Designing a minibinder against a MaoC-like domain

A phenylalanine on a short strand is the most distinctive residue of this site on a MaoC-like domain-containing protein from Acidimicrobiales. Nearby lie a glutamate at the end of a helix and loops carrying arginine, tryptophan and aspartate. All structures and binding outcomes here came from a predictive model, and none was measured.

Target sequence: MESGATPLRCFEDLNIGEKFQSRWYSGSLRELIDFSLKYDNQYFHVDPQRAKESPFGGIIASGAYTFAIWNKLNLEINGDIAWIAGMGFENFTFPNPLRPDVNFKAESHLIDKRKSESDPQRGIVKHEYKISTESGLTIFACLCPSLVHTREALRQMHI

Starting binder, 87 residues: MESFAERLAREFIASVESGFGPPNREELLELIREAEEVEDLEELQNIEADLSYMRSYLREYGIDKELLKVVSEVLSKLRKKIYEKQK

Predicted starting complex, target first:
């Protein structure tokens, strides 16, 4: 079984200003609770009765869940890019809580790109990423600079 | 009225879960022809999102290399059209 062998979008194929988006996704109450029981076991993430008495008025997703789902959806959008490595996350925020059964989507906006001066076989790109609900609330946002192979570099690597 | 994106997602998921596999190449080529006639940016963006999910699914499960190539080529053409309309 073979996957990922087809050509990828290289540095040269990426255009400043391009915006792409994921499908709509939603997390069920069960999904949110199951994640938090493993990774963020706080009462307002796992116990619906107690969560009603919290400042949130009900279950909300862990921020870690929201980040994990962003990563899943962003791989659908950008998994075909010839990534070398992420250089970190900047302005990493959760402006609004994610609630059960709310529809949301990930958005990817390429805001900057430049060739590496020290290594012409790679480029540097910067994306604005966010998740927005159907009602227009932002539940996740960050800036992420990354390294991407040039087409020639990818060809030399037999990819 | 059901959008193209909703129909594609429903048929794709139902077909894979029932063991019939993803939509065939002829259906995807018809998508290319239909998308070339779509001018509404929001509709194009919805189609692009569903194709990116389909491509990701095909890559992850390794179901059909030739279909993966076709989906990837269609997606590339749609993204160029979307980019030009966003300028």
């Amino acid at each position: 079984m073979e996957s990922g062998a087809t050509p990828l979008r290289c540095f040269e194929d990426l255009n400043i200003g391009e915006k792409f988006q994921s499908r709509w996704y939603s997390g069920s109450l069960r999904e949110l609770i199951d994640f938090s029981l493993k990774y963020d076991n706080q009462y307002f993430h796992v116990d619906p009765q107690r969560a009603k008495e919290s400042p949130f008025g009900g279950i909300i997703a862990s921020g870690a869940y929201t980040f994990a789902i962003w990563n899943k959806l962003n791989l659908e959008i950008n998994g075909d890019i010839a990534w070398i490595a992420g250089m970190g996350f900047e302005n990493f925020t959760f402006p609004n809580p994610l609630r059960p059964d709310v529809n949301f989507k990930a958005e990817s906006h390429l805001i900057d790109k430049r060739k590496s001066e020290s290594d012409p076989q790679r480029g540097i790109v910067k994306h604005e990423y966010k998740i927005s609900t159907e009602s227009g609330l932002t539940i996740f946002a960050c800036l992420c600079p990354s390294l991407v192979h040039t087409r020639e570099a990818l060809r030399q690597m037999h990819i | 009225m059901e959008s193209f994106a909703e129909r594609l997602a429903r048929e794709f998921i139902a077909s894979v879960e029932s063991g019939f596999g993803p939509p065939n190449r002829e259906e995807l080529l018809e998508l290319i022809r239909e998308a070339e006639e779509v001018e509404d940016l929001e509709e194009l963006q919805n189609i692009e999102a569903d194709l990116s999910y389909m491509r990701s699914y095909l890559r992850e499960y390794g179901i059909d290399k030739e279909l993966l190539k076709v989906v990837s080529e269609v997606l590339s053409k749609l993204r160029k059209k979307i980019y030009e309309k966003q300028k």

The binder began with its third and fourth helices facing the site. Its Glu48, Arg79 and Ile82 lay against target Phe20, and its Tyr53 and Ser56 against target Glu76. Every substitution below was made in the binder, on the current lead.

Trial 1 combined p.Ile13Ala and p.Ala49Gly, and computed binding went up. Position 13, in helix 1, had no stable target contact either way. In helix 3, Ala49 had rested on target Gln21 and Ser22, whereas glycine only grazed that stretch. Binder Gln45 now reached target Gln21, although binder Arg79 lost its salt bridge to target Asp80. Removing the methyl group may have let the helix settle closer, but neither substitution was tested alone. Both were carried forward.

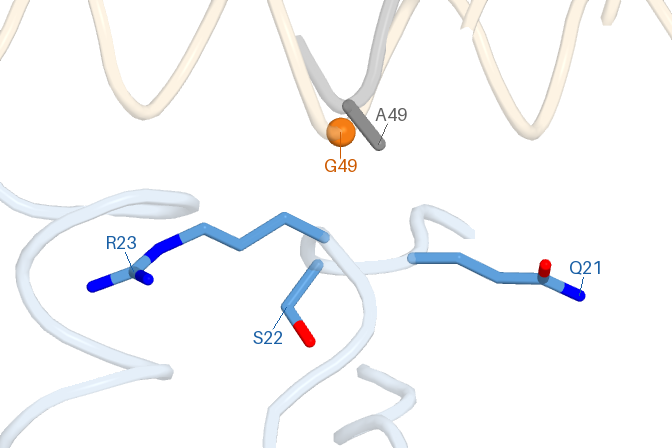
The p.Ala49Gly substitution beside target Gln21, Ser22 and Arg23, with the old side chain gray, the new one orange and target residues blue. Here and below, any dashes link polar atoms that lie close in one sampled model; the discussion ignores those that don't recur across predictions.

Trial 2, p.Glu48Val with p.Ser56Asp, was predicted to impair binding severely. The model could not place the variant reliably. In helix 3, Glu48 had covered target Phe20 and hydrogen-bonded to the backbone of target Gln21, a bond that valine's side chain cannot make. Aspartate at 56 would also have brought a negative charge up to target Glu76. Either could explain the decline, and the pair was dropped.

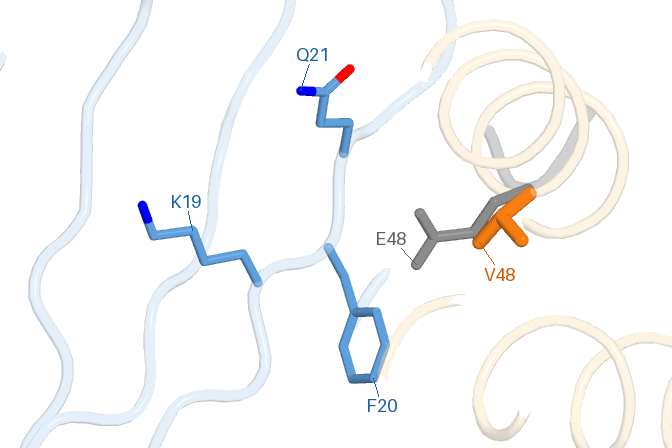
The p.Glu48Val substitution near target Lys19, Phe20 and Gln21, with the variant laid onto the earlier pose.

In trial 3, p.Glu48Ile and p.Ser52Lys left the binder far less likely to bind, by the model. Again no dependable pose emerged. Isoleucine, like valine, lacks a polar tip for the target's strand. Ser52, one helical turn along, had only brushed target Gln21, Glu76 and Ile77, and lysine may have been too long for that space. Neither was kept.

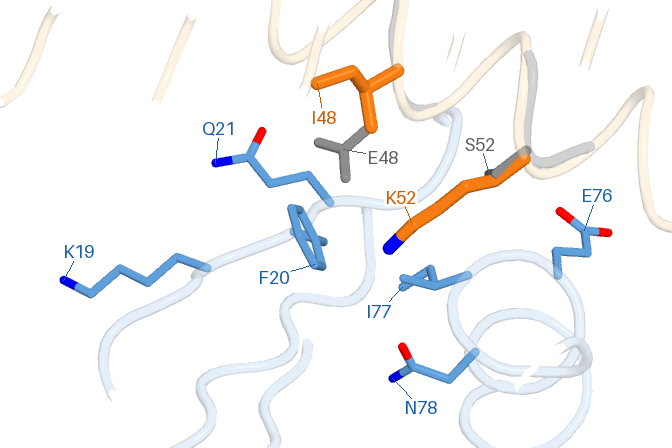
The p.Glu48Ile and p.Ser52Lys substitutions near target Phe20, Gln21, Glu76 and Ile77, laid onto the earlier pose.

Trial 4 paired p.Ser56Asp with p.Ser72Asn, and computed binding fell sharply. The binder's placement was uncertain. Ser72, in helix 4, had made only glancing contact with target Leu8. Aspartate at 56 had now appeared in two steep declines, consistent with repulsion from target Glu76, though it was never isolated. The current lead stood.

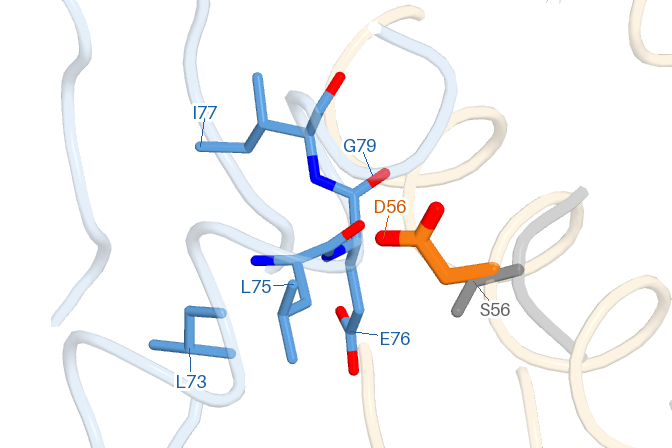
The p.Ser56Asp substitution near target Leu75, Glu76 and Ile77, laid onto the earlier pose.

With p.Ile82Thr and p.Tyr83His in trial 5, the binder was much less likely to bind, by the model. No trustworthy complex was available to inspect. In helix 4, Ile82 had lightly touched target Lys19, while Tyr83 had lain across target Asn15, Gly17 and Glu18 and hydrogen-bonded to the backbone of target Ile16. Making both positions more polar may have weakened packing along the strand. Both were discarded.

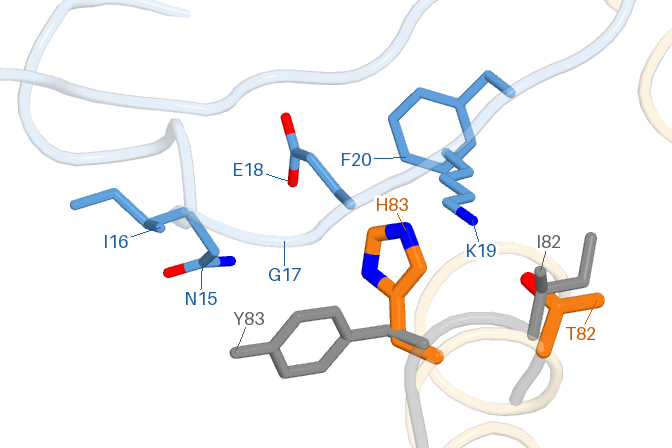
The p.Ile82Thr and p.Tyr83His substitutions along target Asn15 to Phe20, laid onto the earlier pose.

Trial 6 introduced p.Arg59Val and p.Tyr83Val, which together were predicted to improve binding. In helix 3, Arg59 had touched target Ala5 and Asp80 and bonded to the backbone of target Thr6; valine kept only the Ala5 contact. Val83 gave up tyrosine's hydrogen bond but packed against target Asn15 and Phe20, suggesting that nonpolar contact mattered more there. Binder Arg79 also regained its salt bridge to target Asp80, perhaps because Arg59 no longer competed for it. Both valines joined the current lead.

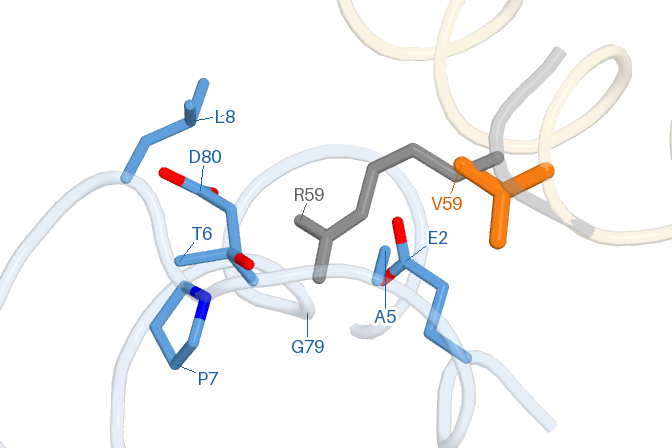
The p.Arg59Val substitution near target Glu2, Ala5, Thr6 and Asp80.

Trial 7 made p.Glu48Gln and p.Ser72Ala, and the result was more likely to bind, by the model. Gln48 preserved the packing on target Phe20 and the bond to the backbone of target Gln21. A neutral amide can both donate and accept hydrogen bonds and is easier to bury than a carboxylate, which may have helped. Position 72 moved its contact from target Leu8 to Thr6, and binder Asn46 gained a hydrogen bond to target Trp24. The credit could not be divided, and both were retained.

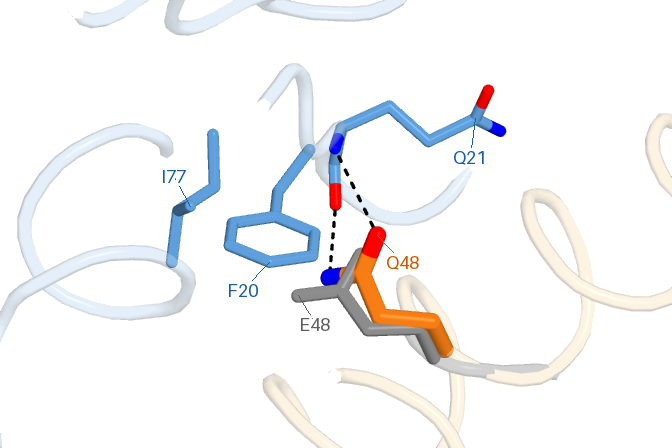
The p.Glu48Gln substitution beside target Phe20, Gln21 and Ile77.

Trial 8, p.Gly49Thr with p.Ser52Asn, sent computed binding steeply down. Both positions had only skimmed the target. Thr49 now pressed on target Ser22 and Glu76, and Asn52 hydrogen-bonded to target Asp80 and the backbone of Glu76. However, the binder shifted, and its Asn46 and Gln48 lost their bonds to target Gln21. The larger side chains probably displaced helix 3. The pair was set aside.

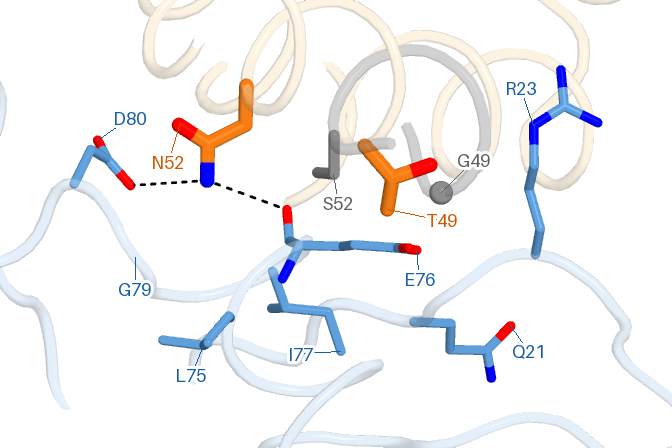
The p.Gly49Thr and p.Ser52Asn substitutions near target Gln21, Arg23, Glu76 and Asp80.

The substitutions in trial 9, p.Gln45Asn and p.Arg55Leu, were predicted to impair binding greatly. Both lay in helix 3. Asn45 still touched target Gln21, but the hydrogen bond from the binder's backbone at that position was gone. Leu55 met target Asp80 without arginine's complementary charge, a plausible cost. The pose moved, taking binder Gln48 off target Phe20. Neither was adopted.

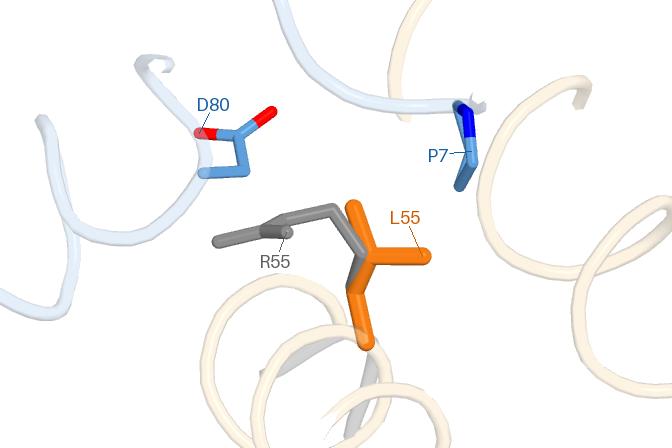
The p.Arg55Leu substitution near target Pro7 and Asp80, with the old binder laid onto the new pose.

For trial 10, p.Asp50Pro and p.Lys69Phe, computed binding went down. Pro50 lay more fully against target Arg23 than aspartate had, while position 69, in helix 4, had no lasting target contact before or after. Binder Asn46 lost its bonds to target Gln21 and Trp24. Proline lacks a backbone NH and may have distorted helix 3. The current lead was unchanged.

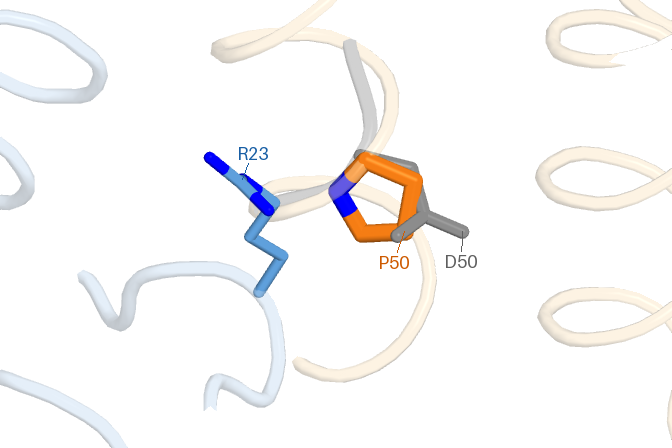
The p.Asp50Pro substitution beside target Arg23.

Trial 11 brought in p.Asn46Ile and p.Gly49Tyr, making the binder far less likely to bind, by the model. Ile46 no longer engaged target Gln21 or Trp24. Tyr49 packed on target Ser22, Arg23 and Glu76 and hydrogen-bonded to the latter two, but binder Tyr53, Arg55 and Ser56 lost their respective contacts with target Arg23, Asp80 and Glu76. As with threonine, bulk at 49 seemed to cost contacts elsewhere on the helix. Both were dropped.

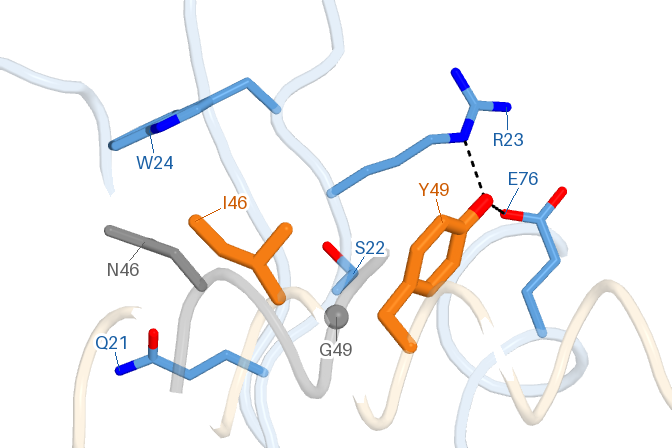
The p.Asn46Ile and p.Gly49Tyr substitutions near target Gln21 to Trp24 and Glu76.

In trial 12, p.Asp50Ile plus p.Arg79Leu was predicted to impair binding. Ile50 packed against target Arg23. Leu79, in helix 4, still touched target Arg9 and Phe20 and removed the positive charge near that arginine, but it forfeited the salt bridge to target Asp80 and the bond to the backbone of target Ile77. Those polar links probably outweighed the repulsion. The pair was not kept.

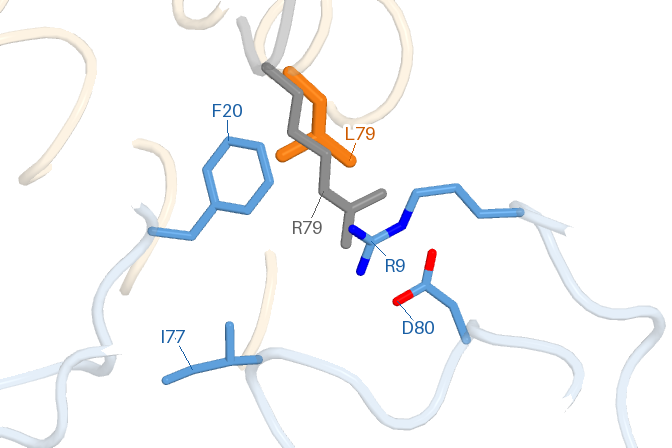
The p.Arg79Leu substitution among target Arg9, Phe20, Ile77 and Asp80.

Computed binding after trial 13, p.Ser52Met with p.Lys65Asn, was far lower. Position 65, in helix 4, stayed clear of the target. Met52 lay against target Glu76 and Asp80, while binder Tyr53 lost target Glu76 and binder Asn46 lost its hydrogen bonds. Lysine, asparagine and methionine at 52 had all accompanied large declines, pointing to size as the likely problem. The current lead remained.

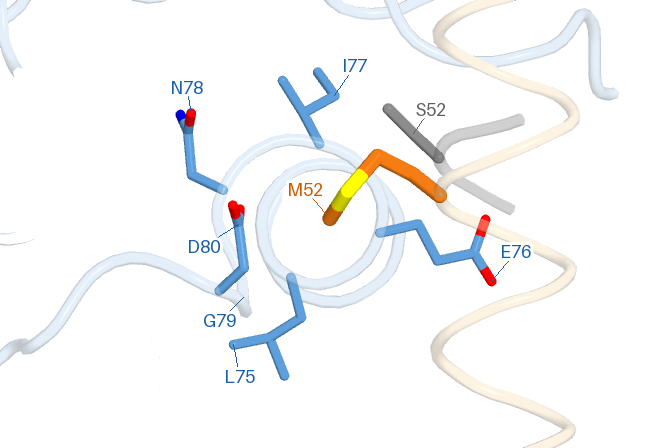
The p.Ser52Met substitution near target Glu76, Ile77 and Asp80.

Trial 14 tested p.Asn46Ser and p.Asp50Tyr, and computed binding stayed about level. Ser46 only grazed target Gln21, giving up asparagine's bonds to it and to target Trp24, while Tyr50 packed on target Arg23. Either the ring compensated or those bonds contributed little, so their loss may not explain the earlier declines. Neither substitution was carried forward.

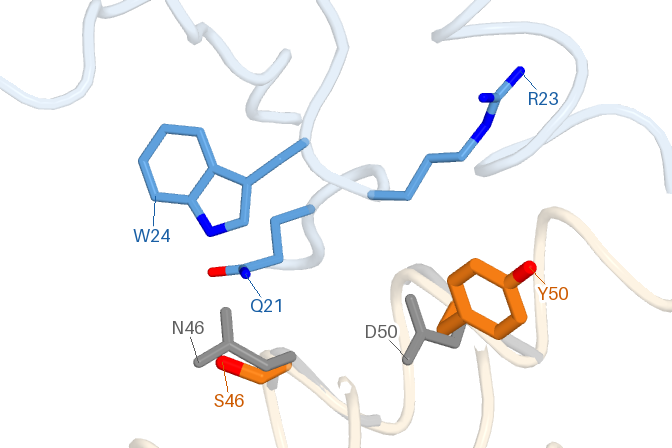
The p.Asn46Ser and p.Asp50Tyr substitutions near target Gln21, Arg23 and Trp24.

Trial 15, p.Leu68Pro with p.Ile82Val, was predicted to impair binding heavily. Val82 still packed on target Phe20. Pro68 lost leucine's faint contact with target Ala5 and Thr6, and binder Arg55 left target Asp80. These changes hardly explained so large a fall; proline may have disrupted helix 4. Both were discarded.

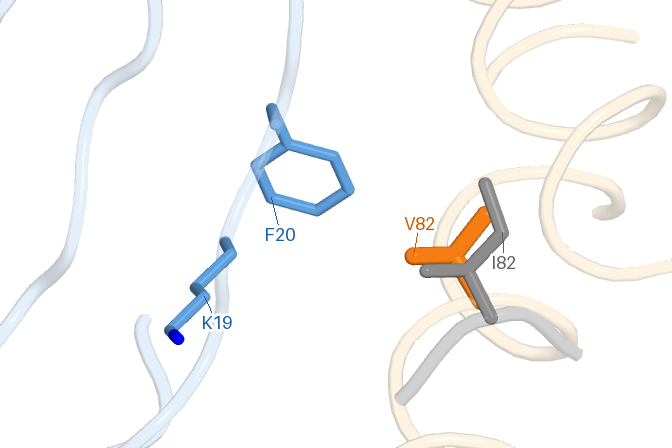
The p.Ile82Val substitution beside target Lys19 and Phe20.

The best design was therefore the one from trial 7, carrying p.Ile13Ala, p.Glu48Gln, p.Ala49Gly, p.Arg59Val, p.Ser72Ala and p.Tyr83Val. By the model, it was far more likely to bind than the starting design, and its interface was predicted with confidence.

Final binder: MESFAERLAREFAASVESGFGPPNREELLELIREAEEVEDLEELQNIQGDLSYMRSYLVEYGIDKELLKVVAEVLSKLRKKIVEKQK

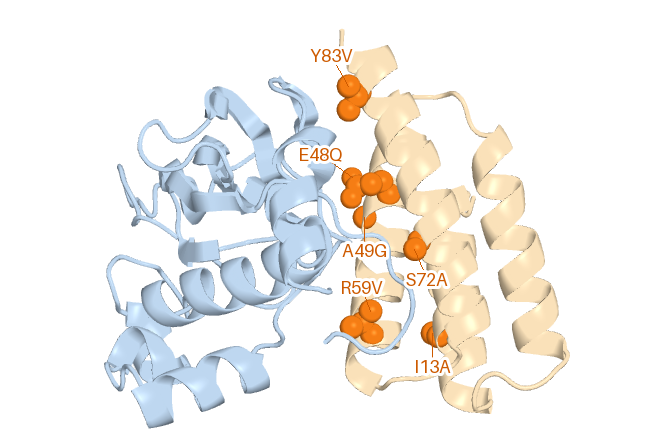
The final complex, with the target pale blue, the binder pale orange and side chains that differ from the start shown as orange spheres.

The predictions favored a binder that surrounded target Phe20 with Gln48, Arg79 and the nonpolar Ile82 and Val83. They favored hydrogen bonds along the target's strand, from binder Gln45 and Gln48 to Gln21 and from binder Gln86 to Lys19. Target Asp80 was best met by binder arginines at 55 and 79, and target Glu76 by the uncharged Tyr53 and Ser56. Small side chains suited binder positions 49 and 52, as did valine at 59 and alanine at 72, while 46 and 50 showed some latitude. Because substitutions always came in pairs, the warnings are inferences: avoid bulk at 49 or 52, branched nonpolar residues at 48, an acid at 56, polar residues at 82 and 83, and proline within either contacting helix.